The target was the Cat operon transcriptional regulator from Eubacteriales, possibly a single domain of it.

Target sequence: MELKQLEYFRAIVDAGTISGAARDLHMTQPPLSYQIKMLEEELQVPLFLRGKKRITLTEAGKTLYEQAGNLLMLSDLAKREVIKSSQSAFVNISLKKICF

Starting nanobody, numbered sequentially along the chain: QVQLVESGGGLVQAGGSLRLSCAASGSIFSDYSIGWYRQAPGKQREVVATSVNEDLEIYADSVKGRFTISRDNDKNTVDLQMNNLKPEDTADYYCRAQPKSFRSGGYDYWGQGTQVTVSS

Predicted complex (target, then binder):
Amino acid sequence: MELKQLEYFRAIVDAGTISGAARDLHMTQPPLSYQIKMLEEELQVPLFLRGKKRITLTEAGKTLYEQAGNLLMLSDLAKREVIKSSQSAFVNISLKKICF
Amino acid sequence: QVQLVESGGGLVQAGGSLRLSCAASGSIFSDYSIGWYRQAPGKQREVVATSVNEDLEIYADSVKGRFTISRDNDKNTVDLQMNNLKPEDTADYYCRAQPKSFRSGGYDYWGQGTQVTVSS
């Protein structure tokens, strides 16, 4: 499971459509749809309900939305801490700064 | 930049109701996924409910059916209606705003929190 796949998943949910997400990500739809298919295959669960006009999440999809948000935030926080200070580098990264 | 201000906390008897409100200033809420989080003493902060957009809400299993999140883009607010409150709902409640489909710059915004105490 790759951080980029989580970014794509959240973008689709946030936009409400695959076409909206593709536009927001500056991508075409086929590679975006492919990465979501790969993610569902890896997790062995559907993330979206079928037969709906708009993006609708399964219970697994709802769980992944929240977990992906936390993981992507943690990744960004870790990057910022590394960039900002060598003295307070990895030793000062605390789970208390990351609200789950 | 977004500033978030929570209100509506207080003391309530078990089985009662409260309505929390999160107001934003300086930005457009429609560009954000807005969530309510809570932290009880000695516990990690946990998600309670998230308004992903105008059409999609996500709830923690522990509050499903009792709590309702609602977004009002005209007032730039996100409210949490809390019904059938239980002592285990006692916590500090925080509003969080995350930019939609965007992680560059780390723009998570948190409010200062509002205390909810549920007495038995």

All structures and binding effects described here were predicted by computation, not measured in a laboratory.

The first step, S33→V + L56→N, was predicted to bind much better. In CDR1, S33 had hydrogen-bonded to target Y65, which valine only grazed. In CDR2, L56 had scarcely reached the target, whereas asparagine hydrogen-bonded to the backbone of target I55 and L57 and packed against L57. The pose shifted, bringing binder I58 against target E66. An amide suits exposed loop backbone, but neither replacement was tested alone. This design became the template.

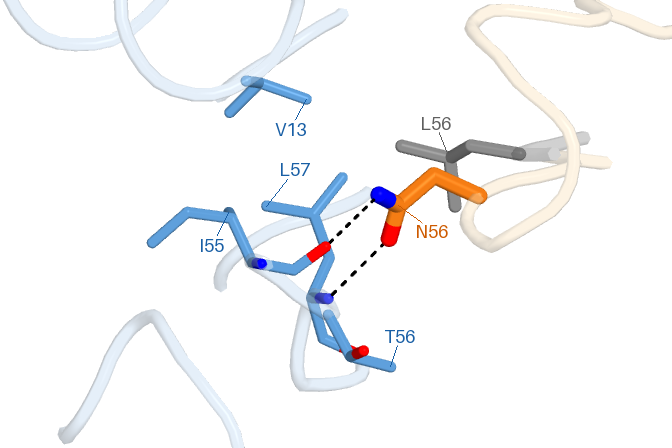
L56→N near target V13, I55, T56 and L57, with the old side chain gray, the new one orange and target residues blue. In every panel, a dashed line is a polar contact in that particular model; some don't hold up in repeat predictions, and the text doesn't count them.

Next, I58→Q in CDR2 was predicted to bind much worse. Isoleucine had rested on target K62, Y65 and E66, while glutamine made only glancing contacts. The pose moved, breaking hydrogen bonds from binder T50 to target E66 and from binder N53 to the target V13 backbone. A flexible amide probably fitted this helix face poorly.

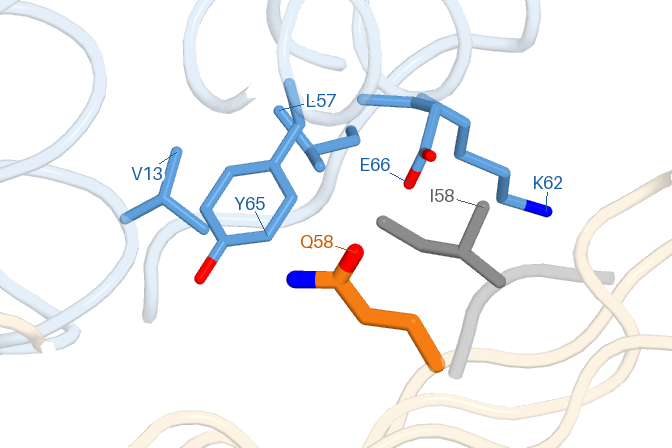
I58→Q with target V13, L57, K62, Y65 and E66.

F102→I in CDR3 left predicted binding about the same. Phenylalanine had no persistent partner, and isoleucine packed against target D24, apparently to little benefit. The template kept F102.

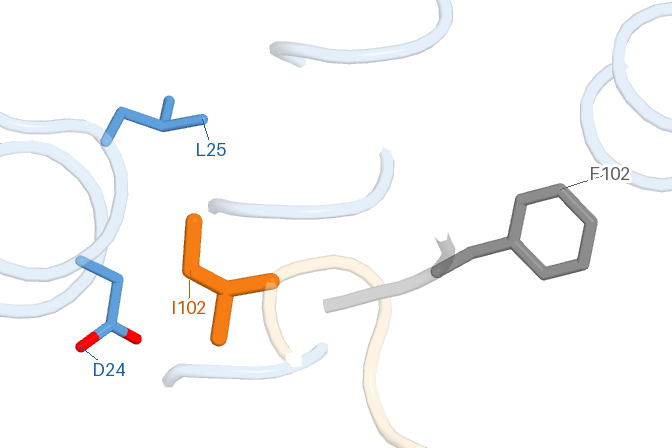
F102→I near target D24 and L25, with the old binder laid onto the new pose.

With I58→G + S101→Y, the nanobody was predicted to bind far worse. Glycine removed the side chain that had covered target K62, Y65 and E66, and tyrosine added bulk where CDR3's serine had brushed target D14. No reliable pose emerged, so new contacts could not be read, nor the two effects separated.

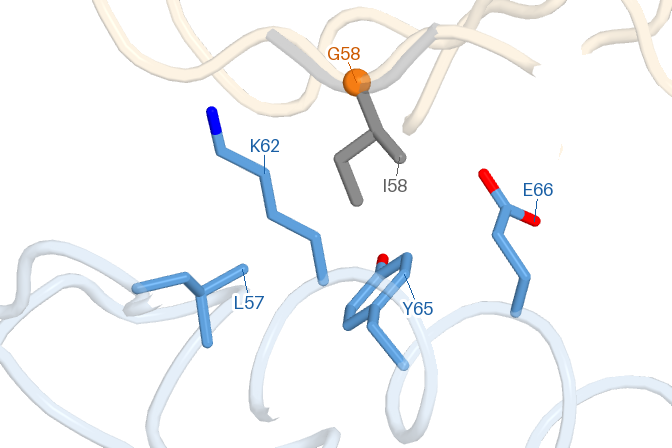
I58→G near target L57, K62, Y65 and E66, with the variant laid onto the earlier pose.

Shortening a CDR2 acid, E57→D, made no appreciable difference to predicted binding. Both side chains only skimmed target K62, which may explain why length mattered little. Some contacts elsewhere changed, but E57 stayed.

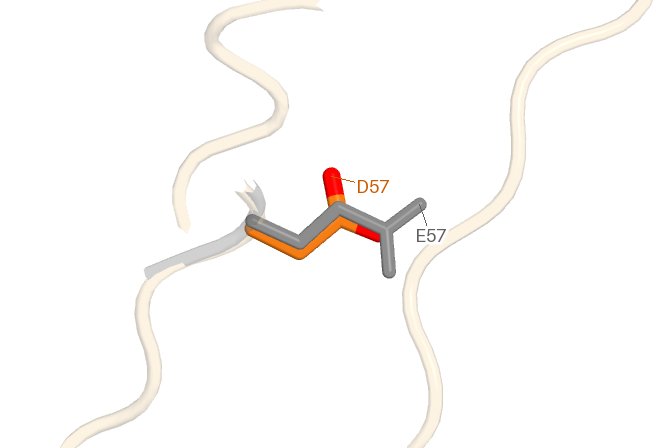
E57→D, with no target residue close enough to draw.

The I58→M variant was predicted to bind much worse. Methionine still packed on target K62 and Y65 but no longer on E66, and in the shifted pose binder T50 lost its hydrogen bond to E66. Hydrophobicity alone seemed insufficient here.

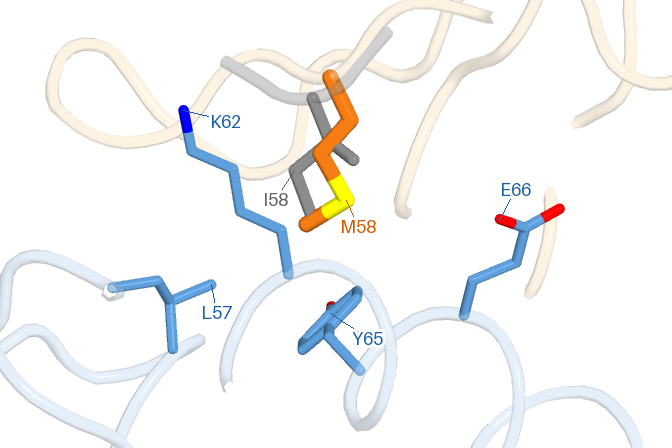
I58→M with target L57, K62, Y65 and E66.

I58→S was also predicted to bind far worse. Of isoleucine's partners, serine retained only target K62, and binder T50 again let go of target E66. The small polar side chain presumably left too much of the helix uncovered.

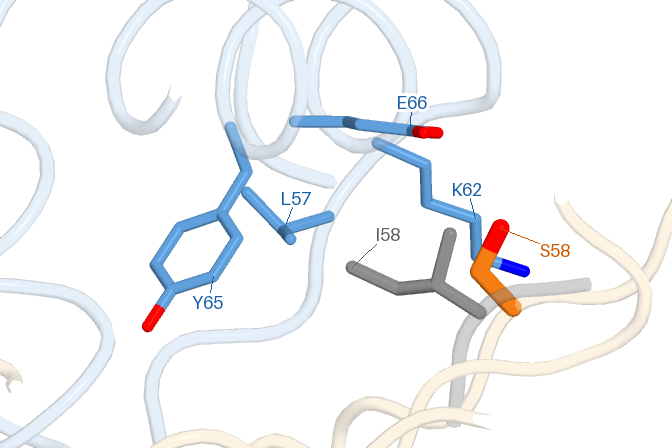
I58→S with target L57, K62, Y65 and E66.

For D55→P + G105→H, predicted binding was essentially unchanged. Proline gave up the salt bridge from CDR2 to target R54 and only grazed that loop. Histidine, where CDR3's glycine had no lasting contact, lightly touched target D76 and R80. The contacts did not explain why losing the bridge cost so little. Neither replacement was kept.

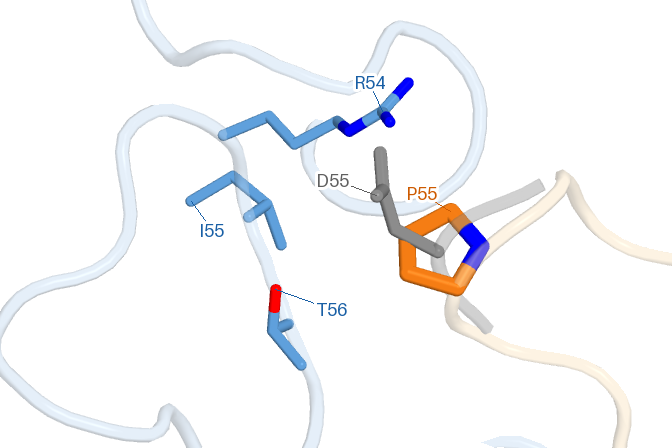
D55→P beside target R54, I55 and T56.

S104→T was predicted to bind about as well as the template. Neither residue at this CDR3 position engaged the target steadily, so the added methyl group apparently had nothing to pack against. Serine remained.

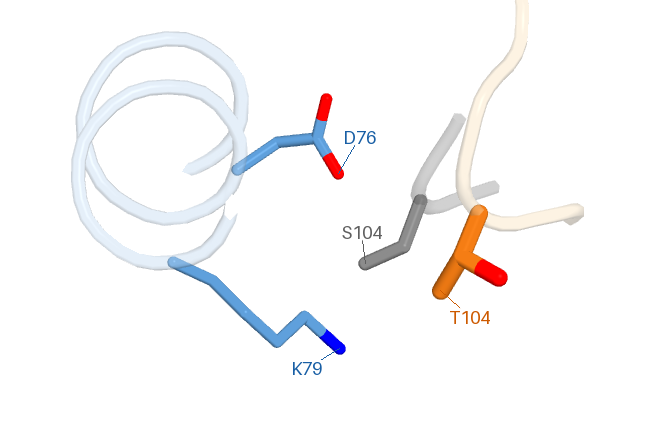
S104→T near target D76 and K79.

Lengthening a CDR2 acid, D55→E, gave a design predicted to bind better. Aspartate had formed a salt bridge with target R54, and glutamate preserved it while also packing against the arginine. The extra methylene probably let the side chains lie together without separating their charges. This became the template.

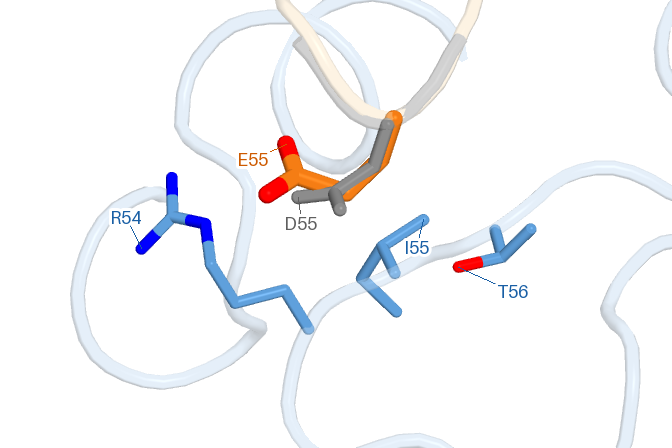
D55→E beside target R54, I55 and T56.

The pair N53→S + S101→G was predicted to bind much worse. Binder N53 had hydrogen-bonded to the target V13 backbone, and in this template S101 had hydrogen-bonded to target D14 and the A11 backbone. The new serine found no stable partner, and glycine merely brushed D14. As the pose shifted, binder T50 released target E66 and binder E55 left target R54. Either shortened side chain could have been responsible.

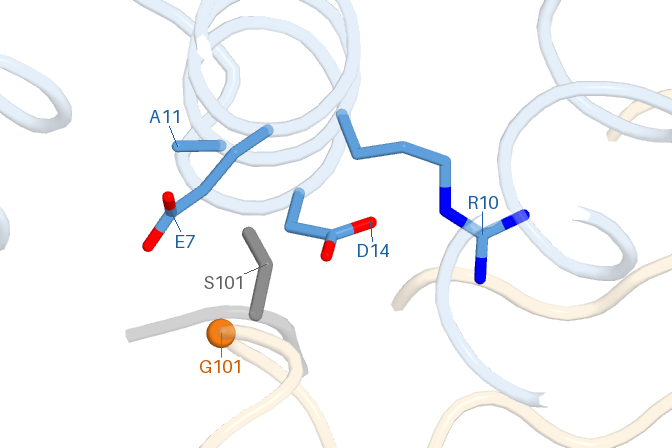
S101→G near target E7, R10, A11 and D14.

After the charge reversal E55→R, the nanobody was predicted to bind worse. Arginine still packed against target R54, but the salt bridge was gone and like charges now sat together. Packing alone evidently did not match what glutamate offered.

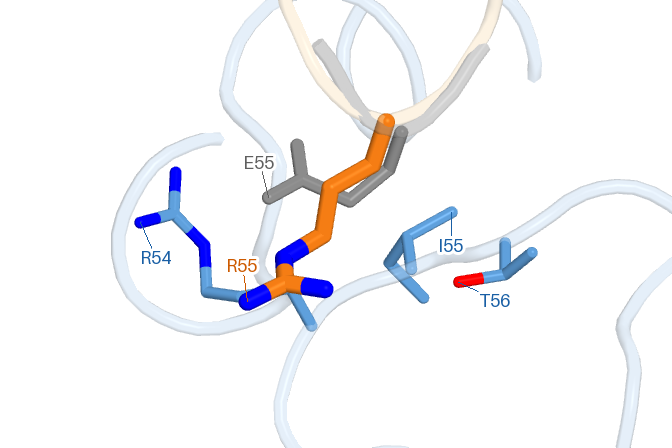
E55→R beside target R54, I55 and T56.

E55→D + I58→L was predicted to bind worse too. Aspartate had no steady hold on target R54 in the shifted pose. Leucine packed on target L57 and Y65, leaving K62 and E66, and the hydrogen bonds from binder T50 and N53 to target E66 and V13 disappeared. Since aspartate had already ranked below glutamate, leucine's share of the loss was uncertain.

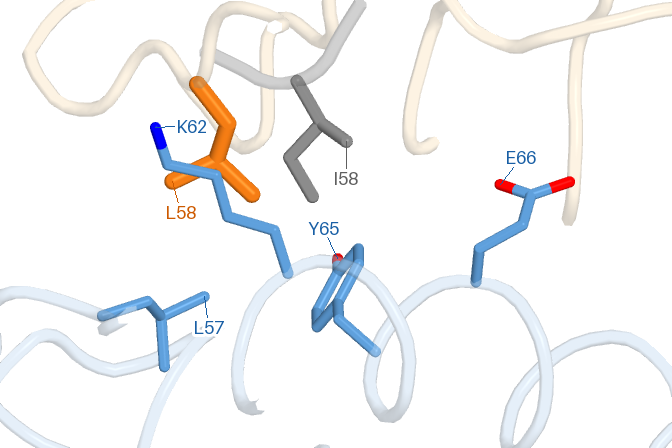
I58→L with target L57, K62, Y65 and E66.

An aromatic replacement, I58→Y, was predicted to bind far worse. Tyrosine packed only on target K62, giving up Y65 and E66, and the pose moved. Because smaller, larger, polar and nonpolar substitutes had all fallen short, isoleucine's compact, β-branched shape was probably what suited this site.

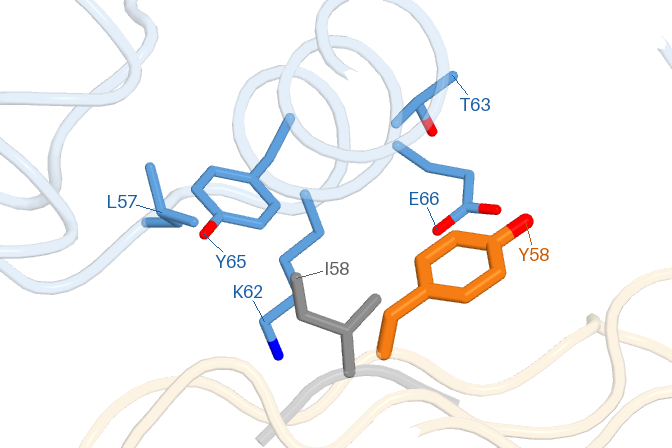
I58→Y with target L57, K62, T63, Y65 and E66.

K100→R in CDR3 was predicted to bind better. Lysine had simply packed against target D14, whereas arginine added a salt bridge, plausibly because its broad guanidinium group met the carboxylate more easily. In the adjusted pose, binder V33 settled on target Y65, binder Q98 hydrogen-bonded to target R10, and binder F102 packed on target M73. Binder V52 left target V13, and binder S101 lost its backbone hydrogen bond to D14. This became the template.

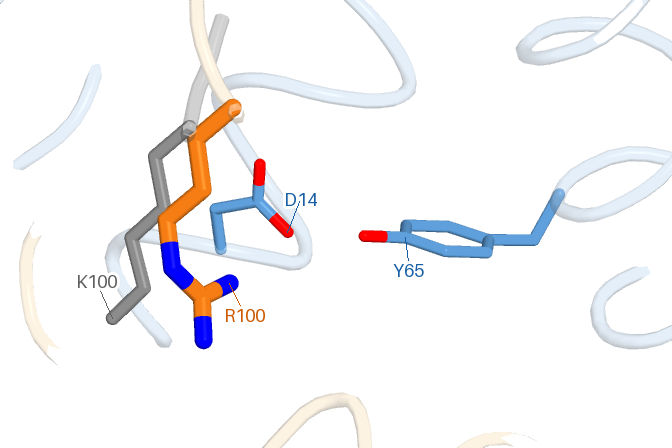
K100→R with target D14 and Y65.

F102→N + R103→S, both in CDR3, was predicted to bind worse. F102 had by now lain against the hydrophobic target residues L72 and M73, and R103 had formed a salt bridge with target E7. Asparagine instead hydrogen-bonded to target D24, while serine had no consistent contact. The pose shifted and binder R100 lost its bridge to target D14. The new polar contacts apparently could not compensate, though the cost of each replacement was unresolved.

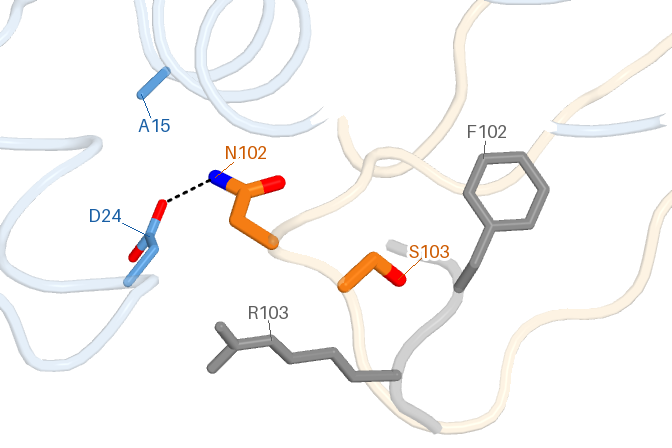
F102→N + R103→S near target A15 and D24, with the old binder laid onto the new pose.

The best design carried S33→V + D55→E + L56→N + K100→R. It was predicted to bind much better than the starting nanobody, and its interface was modelled with confidence.

Final sequence: QVQLVESGGGLVQAGGSLRLSCAASGSIFSDYVIGWYRQAPGKQREVVATSVNEENEIYADSVKGRFTISRDNDKNTVDLQMNNLKPEDTADYYCRAQPRSFRSGGYDYWGQGTQVTVSS

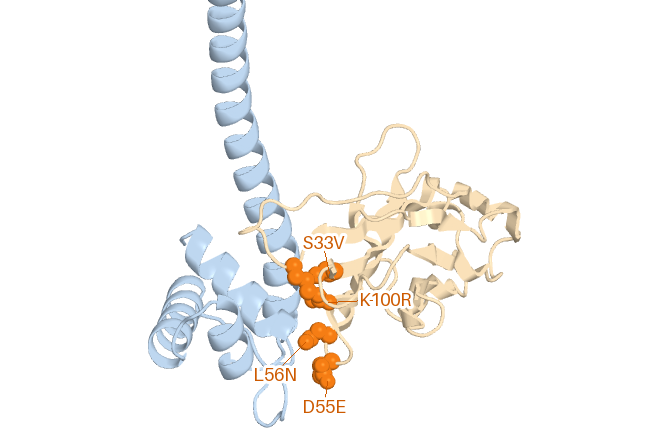
The final complex, with the target pale blue, the binder pale orange and side chains that differ from the start as orange spheres.

Overall, the predictions favored a close fit to the target helix bearing K62, Y65 and E66. Isoleucine at binder position 58 outperformed every alternative tried, and it was flanked by V33 and V52 on target Y65 and by T50 hydrogen-bonding to target E66. Single replacements supported glutamate at binder position 55, facing target R54, and arginine at 100, facing target D14.

Paired replacements gave less direct support for asparagines at binder positions 53 and 56 to meet target backbone, a hydrophobic side chain at 102 for target L72 and M73, and arginine at 103 for target E7. The conservative changes at binder positions 57 and 104 offered no predicted gain. The models argued against replacing I58, placing a positive charge opposite target R54, shortening binder N53 and S101 together, or trading F102 and R103 for small polar residues.